Side-chain swaps in a minibinder for a bacterial ACT domain

The starting design is an 84-residue minibinder with three helices and two strands, and the model cannot place it on its target with confidence. That target is a bacterial ACT domain-containing protein, possibly just one domain of it. All structures and binding effects here are computed, not measured.

Target sequence: MSERLELPLHDQRALAKVLTALTRTGCTATSVRANFGDSYSAVITIEGAPLNLRRLTAMISRLISTHQEEYR

Starting binder: SPEYERIFEEAYGKDGDGNFTPEVLAVLREIFFELLDIIVEAAKAGVKILLIIQPASQRTPKADEELIEFASKYGIKLRVEDAN

This is the structural model for those sequences.
């Protein structure tokens, strides 16, 4: 199963945490397009089993929210 | 992993005598400092990675070319263009 994730990112460290989540959930990113500069964003194409994709999505949402709270 | 340690050594230089200019090192730190570990792992697993950064007045076109070449060594495409 393939999905495309459009992610609002706050900095480069958030992208690193997202890529780590891919490895941990057994999902495969087939492409990552990330913009760094005045606005941070990423579009990630991923493949995985439906359950693993759900796990990945939940983990990503928590990682992005937690990263914001680490620093003001 | 030893591969990630070599990447950091190449970026920061051996004993602080880096192979890169200060502006290139600043971008490598901004983009790759905490990303290199994971991005290189993903690239080894076959992930197609494209990173896009914006032009900056403190960087020369040569510095941008060095960044692109550095990233390509590890299977990472880096492009310098305006964010749209």
């Amino acid at each position: 199963m393939s999905e495309r994730l459009e992610l609002p990112l706050h900095d480069q460290r958030a992208l690193a945490k997202v890529l780590t989540a891919l490895t941990r959930t057994g999902c495969t990113a087939t492409s990552v397009r990330a913009n760094f500069g005045d606005s941070y964003s990423a579009v990630i194409t991923i493949e995985g089993a439906p359950l693993n994709l759900r796990r990945l999505t939940a983990m990503i949402s928590r990682l992005i929210s937690t990263h914001q709270e680490e620093y003001r | 992993s030893p591969e990630y340690e070599r990447i950091f050594e190449e970026a920061y230089g051996k004993d602080g005598d880096g192979n890169f200019t200060p502006e290139v090192l600043a971008v490598l730190r901004e983009i790759f400092f905490e990303l290199l570990d994971i991005i290189v792992e993903a690239a080894k697993a076959g992930v197609k990675i494209l990173l896009i950064i914006q032009p900056a007045s403190q960087r020369t076109p040569k510095a941008d070319e060095e960044l692109i070449e550095f990233a390509s060594k590890y299977g990472i495409k880096l492009r310098v263009e305006d964010a749209n």

Each step makes swaps in the binder and compares the variant with the reference, the best design so far. Only a predicted improvement is carried forward.

Problem 1. V47Y + L50F enlarges a loop residue and one in the first strand, neither with reliable contacts to go on. Is this variant predicted to bind more strongly than the start?

Solution. No, more weakly. Its placement is still uncertain, so contacts offer no explanation.

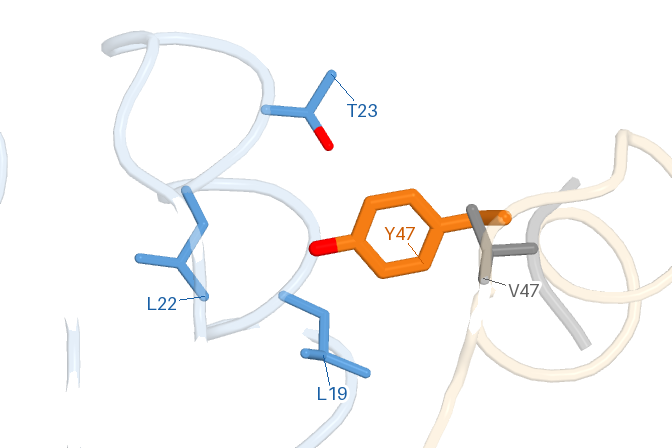
V47Y near target Leu19, Leu22 and Thr23, with the old binder laid onto the new pose (old side chain gray, new orange, target residues blue). Dashes in these pictures mark polar contacts in a single prediction; some don't hold up in repeat predictions, and the text doesn't count them.

Problem 2. S72K + Y74L changes two residues in the third helix of the still unplaced binder. Is the variant predicted to bind less well?

Solution. No, it binds better in the model and becomes the reference, now with a definable interface. Neither Lys72 nor Leu74 touches the target consistently, so the effect may be indirect, perhaps through the binder's fold.

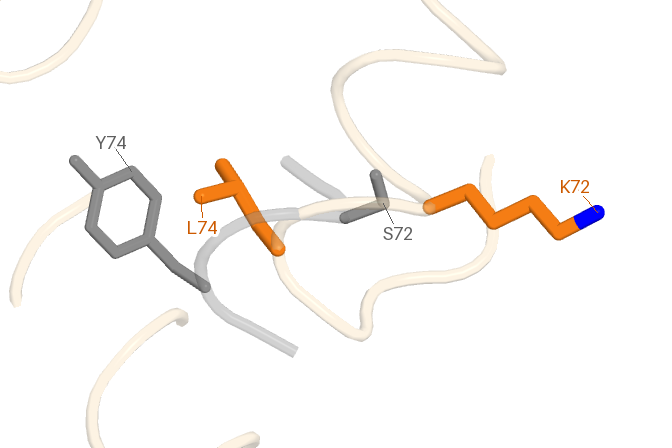
S72K + Y74L, with no target residue close enough to draw.

Problem 3. In the second helix, Ile31 rests against target Phe36, while Phe32 has no lasting target contact. What does I31V + F32L do to predicted binding?

Solution. It weakens it greatly, and the pose becomes uncertain. Both side chains shrink, which could loosen packing against the target or within the binder.

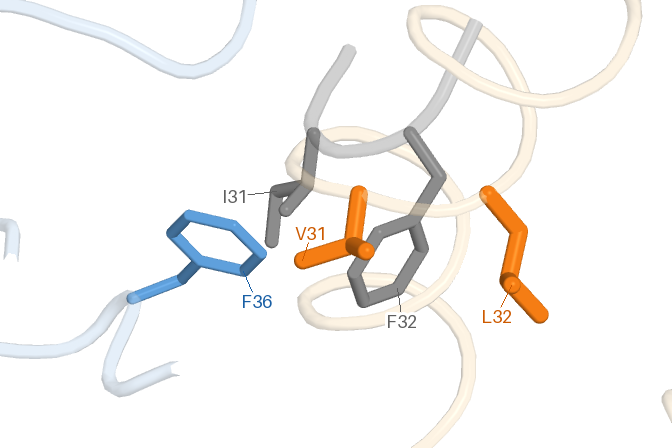
I31V + F32L beside target Phe36.

Problem 4. I31N + E81K replaces the same isoleucine, along with a second-strand glutamate that grazes target Arg33. Is this a stronger predicted binder than the reference?

Solution. No, a weaker one, with no dependable pose. Polar asparagine may be a poor partner for target Phe36, and lysine could be repelled by target Arg33.

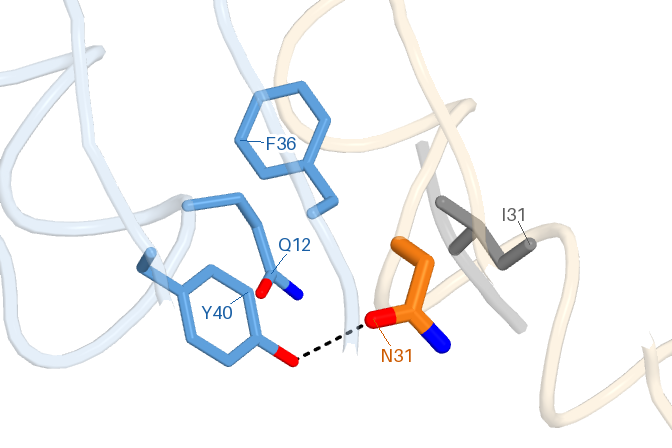
I31N with target Gln12, Phe36 and Tyr40.

Problem 5. Leu35, in the second helix, packs against target Gln12, Leu15, Ala16 and Phe36. Leu50 makes backbone hydrogen bonds with target Val32 and Ala34 and leans on target Arg33. Is L35Y + L50V expected to bind less well?

Solution. Yes, less well, and the model loses confidence in the placement. Valine can make the same backbone bonds, so tyrosine crowding a snug site is a plausible cause, though untested alone.

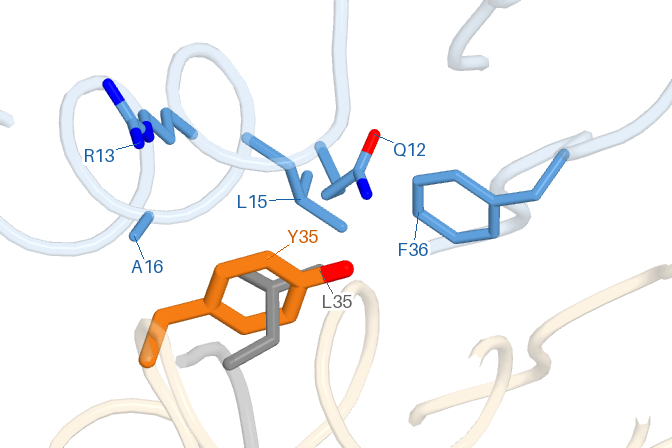
L35Y among target Gln12, Arg13, Leu15, Ala16 and Phe36.

Problem 6. E34M + L35Y alters that same packed leucine and its neighbour Glu34, which lies against target Arg13 in a salt bridge. What happens to predicted binding?

Solution. It weakens sharply, leaving no reliable pose. The drop exceeds that of step 5, which also had Tyr35, hinting that the loss of Glu34's charge adds to the cost.

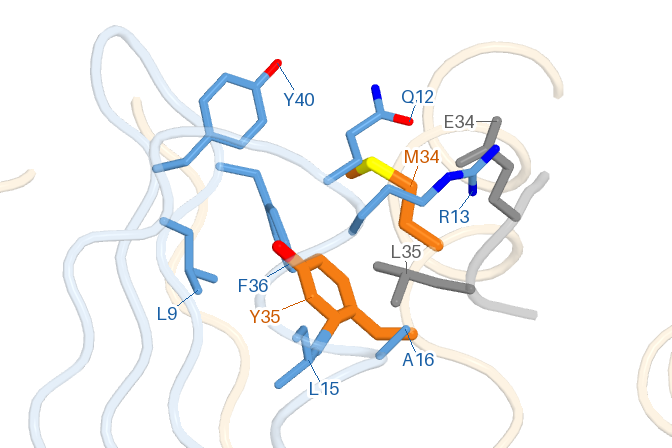
E34M + L35Y near target Gln12, Arg13, Leu15, Ala16 and Phe36.

Problem 7. E34Q + R79Q neutralizes the salt-bridging glutamate and a second-strand arginine lying near the like charge of target Arg33. Is the variant predicted to be stronger?

Solution. No, weaker, and its position is uncertain. Glutamine keeps glutamate's shape but cannot form a salt bridge, a loss that may outweigh any relief from repulsion.

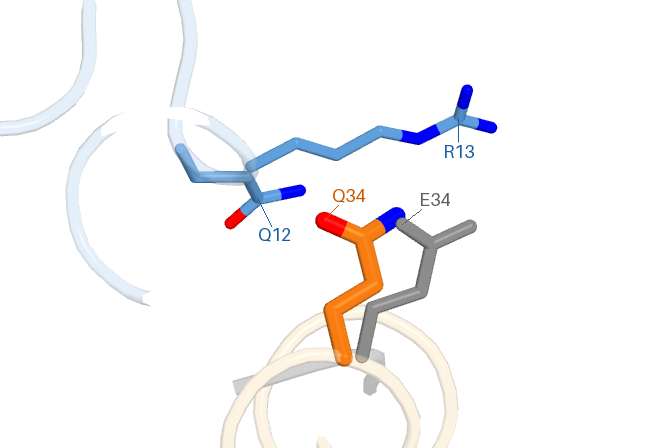
E34Q beside target Gln12 and Arg13.

Problem 8. In the first strand, Ile49 only brushes target Val32, and Ile53 only brushes target Phe36. Is I49D + I53K predicted to bind less well?

Solution. No, it binds far better in the model and becomes the reference. The pose shifts. Asp49 forms a backbone hydrogen bond with target Val32, while Lys53 forms them with target Ala34 and Phe36 and rests on target Asn35. Leu51 now holds the backbone bonds that Leu50 had, suggesting that the strand has slid by one residue.

In the second helix, Ile31's backbone and Glu34 gain hydrogen bonds to target Gln12. Leu35 leaves target Leu15 and Ala16, and Ile38 leaves target Leu19. Better strand pairing probably explains the gain, but neither swap can be credited alone.

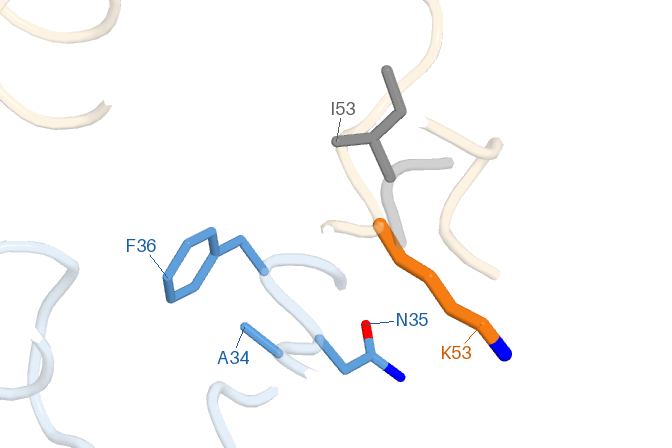
I53K alongside target Ala34, Asn35 and Phe36.

Problem 9. P2D + K53I changes a first-helix proline with no regular target contact and restores isoleucine in place of the strand-pairing Lys53. What does this do to predicted binding?

Solution. Nothing notable. Asp2 finds no partner, while Ile53 keeps both backbone pairings and packs against target Arg33 and Asn35. This pose apparently does not need the lysine.

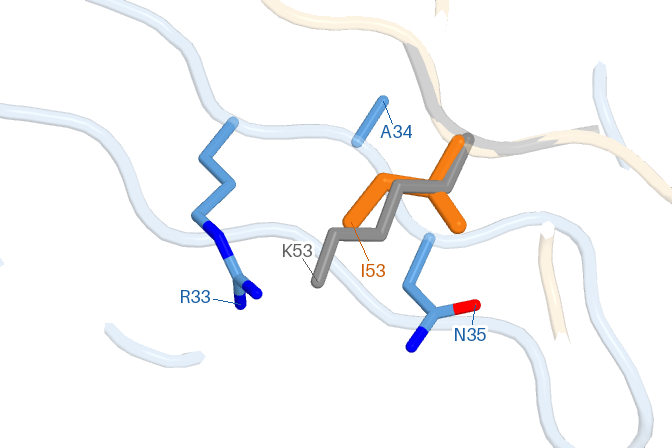
K53I alongside target Arg33, Ala34 and Asn35.

Problem 10. I7L + E30K alters one residue each in the first and second helices, neither in steady contact with the target. Is stronger binding predicted?

Solution. No, it is about equivalent. Neither new residue engages the target, which is probably why even a charge reversal is tolerated.

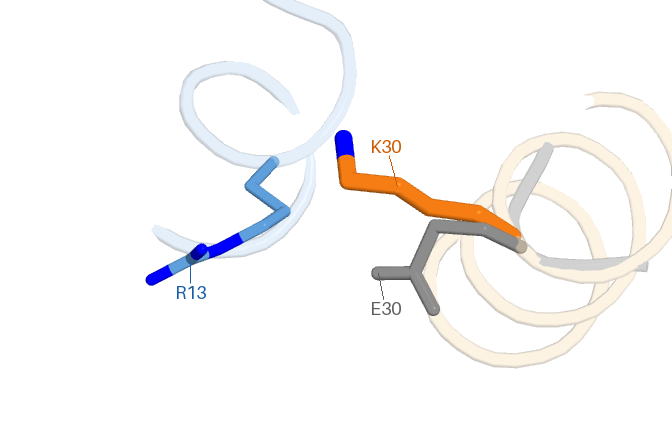
E30K with target Arg13.

Problem 11. Ala42, in the second helix, just reaches target Leu19, and Lys53 pairs with the target's strand. Is A42L + K53Y expected to bind less well?

Solution. Yes, far less well. Leu42 packs against target Leu19, Tyr53 keeps the lysine's contacts, and Val47 and Pro55 pick up target Ser31 and Gly37, respectively. However, Ile38 loses target Leu15 and Ala16, and Ile31 loses its bond to target Gln12. Leucine may wedge the helix away, although tyrosine could also contribute.

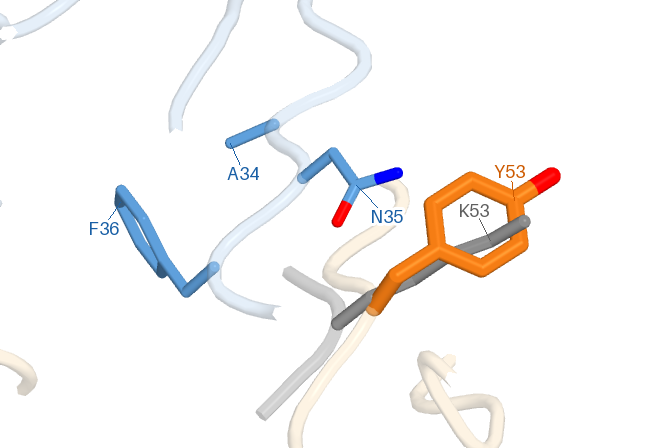
K53Y alongside target Ala34, Asn35 and Phe36.

Problem 12. Asp49 bonds to target Val32 through its backbone, and Ala83, near the binder's end, skims target Asn35, Phe36 and Gly37. What is the computed effect of D49A + A83G?

Solution. Binding holds steady. Ala49 keeps the backbone bond, so aspartate's charge seems dispensable. Gly83 loses the light touch on target Phe36, while Pro55 settles against that residue and target Gly37.

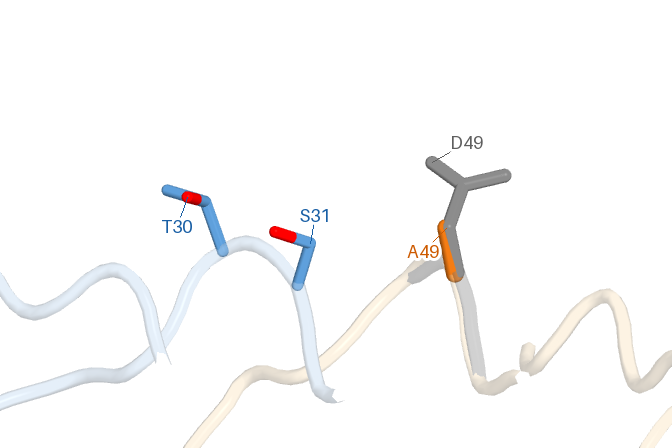
D49A beside target Thr30 and Ser31.

Problem 13. Glu41, in the second helix, lies on target Leu19 and hydrogen-bonds to target Thr20. The terminal Asn84 grazes target Asp38. Is E41D + N84T a stronger binder in the model?

Solution. No, an equivalent one. The shorter Asp41 keeps the packing but loses the hydrogen bond, while Thr84 gains a backbone bond with target Asp38. These changes may be minor or may cancel.

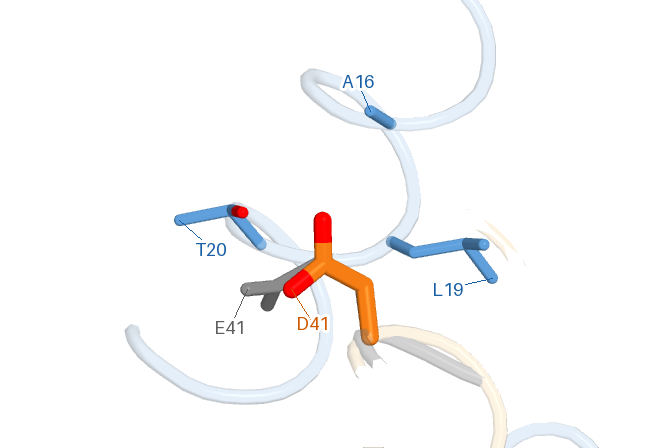
E41D near target Ala16, Leu19 and Thr20.

Problem 14. Glu34 now hydrogen-bonds to target Gln12 and packs against it and target Arg13. Gly46, in the loop before the first strand, lightly touches target Ala29. Is E34S + G46T predicted to bind less well?

Solution. Yes, much less well. The binder takes a different pose, and neither new residue holds a target contact. Serine is probably too short to replace glutamate, and threonine may strain a turn suited to glycine.

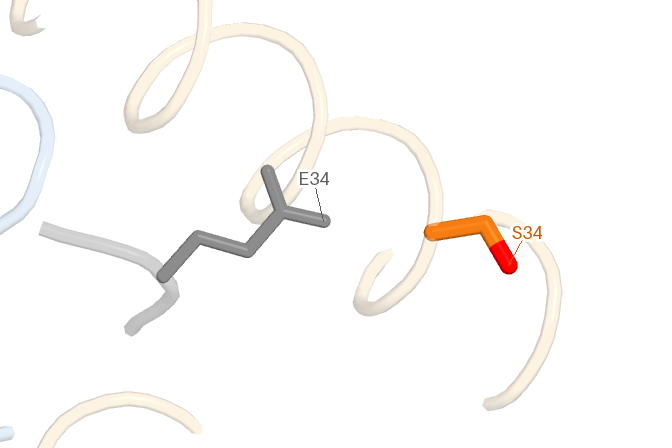
E34S with the old binder laid onto the new pose and no target residue close enough to draw.

Problem 15. Asp49 pairs its backbone with target Val32. Leu51 pairs with target Val32 and Ala34 and lies against target Arg33. What does D49W + L51F do to predicted binding?

Solution. It changes little. Phe51 keeps the leucine's contacts, Trp49 adds a backbone bond with target Thr30, and Pro55 meets target Phe36. This side of the strand seems to have room for large rings without rewarding them.

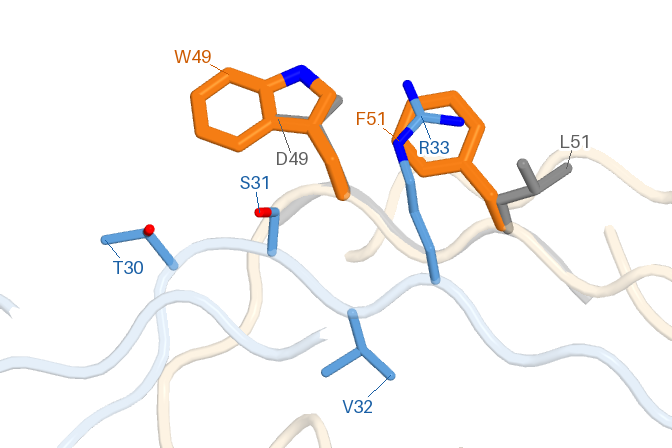
D49W + L51F along target Thr30, Ser31, Val32 and Arg33.

Problem 16. Ile31 bonds through its backbone to target Gln12, and Leu35 rests on target Phe36. Is I31Y + L35I predicted to beat the reference?

Solution. No, they are about level. Tyr31 keeps the bond and adds packing against target Gln12, which Ile35 only brushes. Leu35's contact with target Phe36 is lost, so it appears dispensable in this pose.

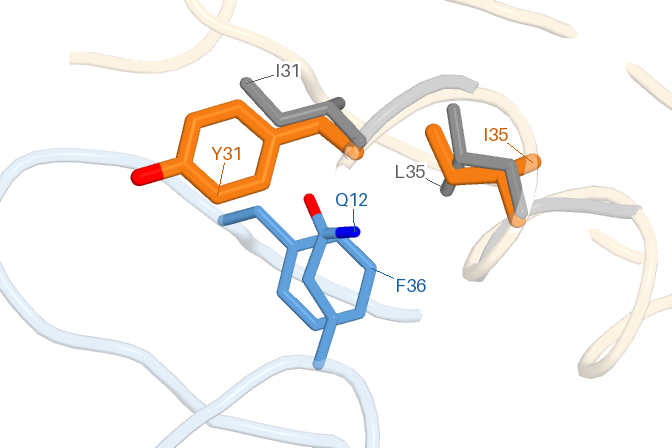
I31Y + L35I near target Gln12 and Phe36.

Problem 17. K53I + E66K changes the strand-pairing lysine and a third-helix glutamate with no consistent target contact. Is the variant expected to bind less well?

Solution. No, just as well. Ile53 repeats its contacts from step 9, and Lys66 stays out of the interface. Again, the backbone seems to do the work at position 53.

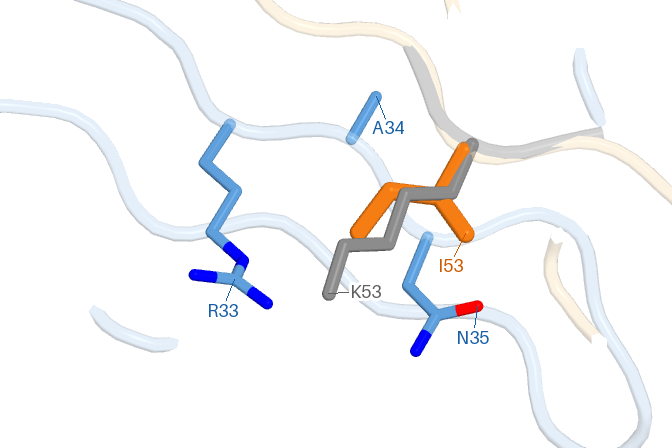
K53I next to target Arg33, Ala34 and Asn35.

Problem 18. Leu35 packs against target Phe36, and Lys44, late in the second helix, grazes target Thr23. What does L35Q + K44N do to modelled binding?

Solution. Nothing notable. Gln35 trades its packing for a hydrogen bond to target Gln12, perhaps an even exchange, and Asn44 keeps the same faint contact.

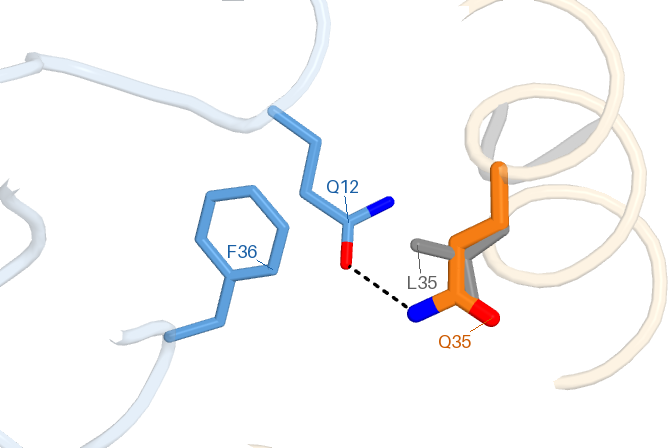
L35Q with target Gln12 and Phe36.

Problem 19. D49E + K53Q changes the residues whose backbones pair with target Val32 and with target Ala34 and Phe36, respectively. Is this variant predicted to be stronger?

Solution. No, it is equivalent. The pairings persist, Gln53 adds a hydrogen bond to target Asn35, and Pro55 packs against target Phe36. The new bond may bring little because water can satisfy the same groups.

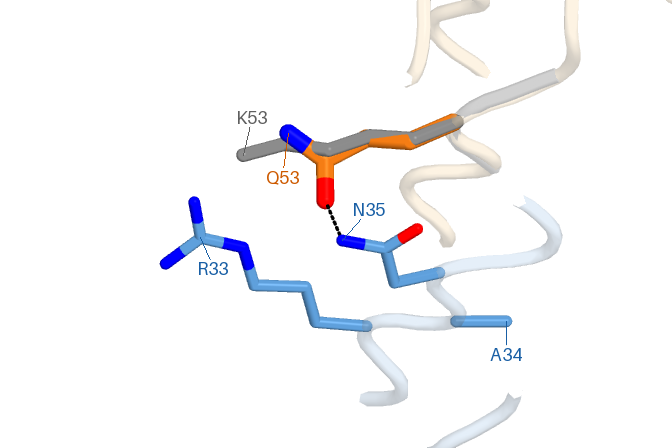
K53Q alongside target Arg33, Ala34 and Asn35.

The best design is the reference from step 8, carrying I49D + I53K + S72K + Y74L. It has a confidently modelled interface and is predicted to bind far better than the start.

Final binder: SPEYERIFEEAYGKDGDGNFTPEVLAVLREIFFELLDIIVEAAKAGVKDLLIKQPASQRTPKADEELIEFAKKLGIKLRVEDAN

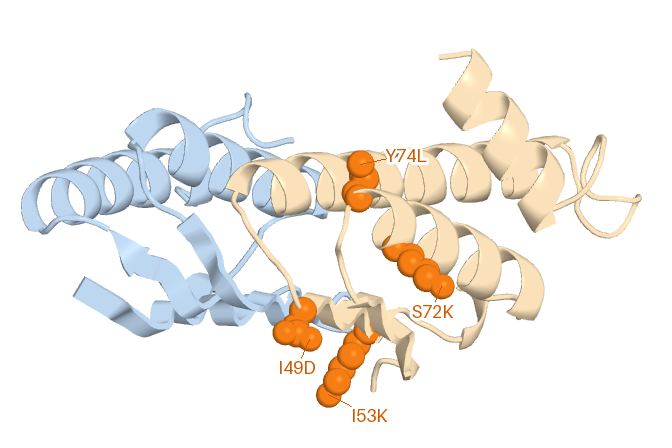
The final complex, with the target pale blue, the binder pale orange and side chains that differ from the start as orange spheres.

Against this target, the predictions favor a strand and a helix working together. Binder Ala45, Val47, Lys48, Asp49, Leu51 and Lys53 make backbone hydrogen bonds along the target from Ala29 to Phe36. Side chains there can vary: Asp, Ala, Trp or Glu serves at position 49, Leu or Phe at 51, and Lys, Ile or Gln at 53.

Nonpolar side chains fill the space between strand and helix. Binder Val47 and Leu50 cover target Val32, Ile52 meets target Phe36, Ala45 meets target Leu22, and Ile38 packs against target Gln12, Leu15, Ala16 and Phe36. Beside this patch, the predictions favor glutamate at binder position 34, facing target Gln12 and Arg13. They also accept Ile or Tyr at 31, Leu, Ile or Gln at 35, and Glu or Asp at 41.

The changes to avoid are less certain, since all come in pairs. Every variant lacking Glu34 is predicted to bind worse, as are those that shrink Ile31 or put tyrosine at 35 in the earlier pose. Added bulk at Ala42, tyrosine at 53 and replacement of Gly46 also call for caution.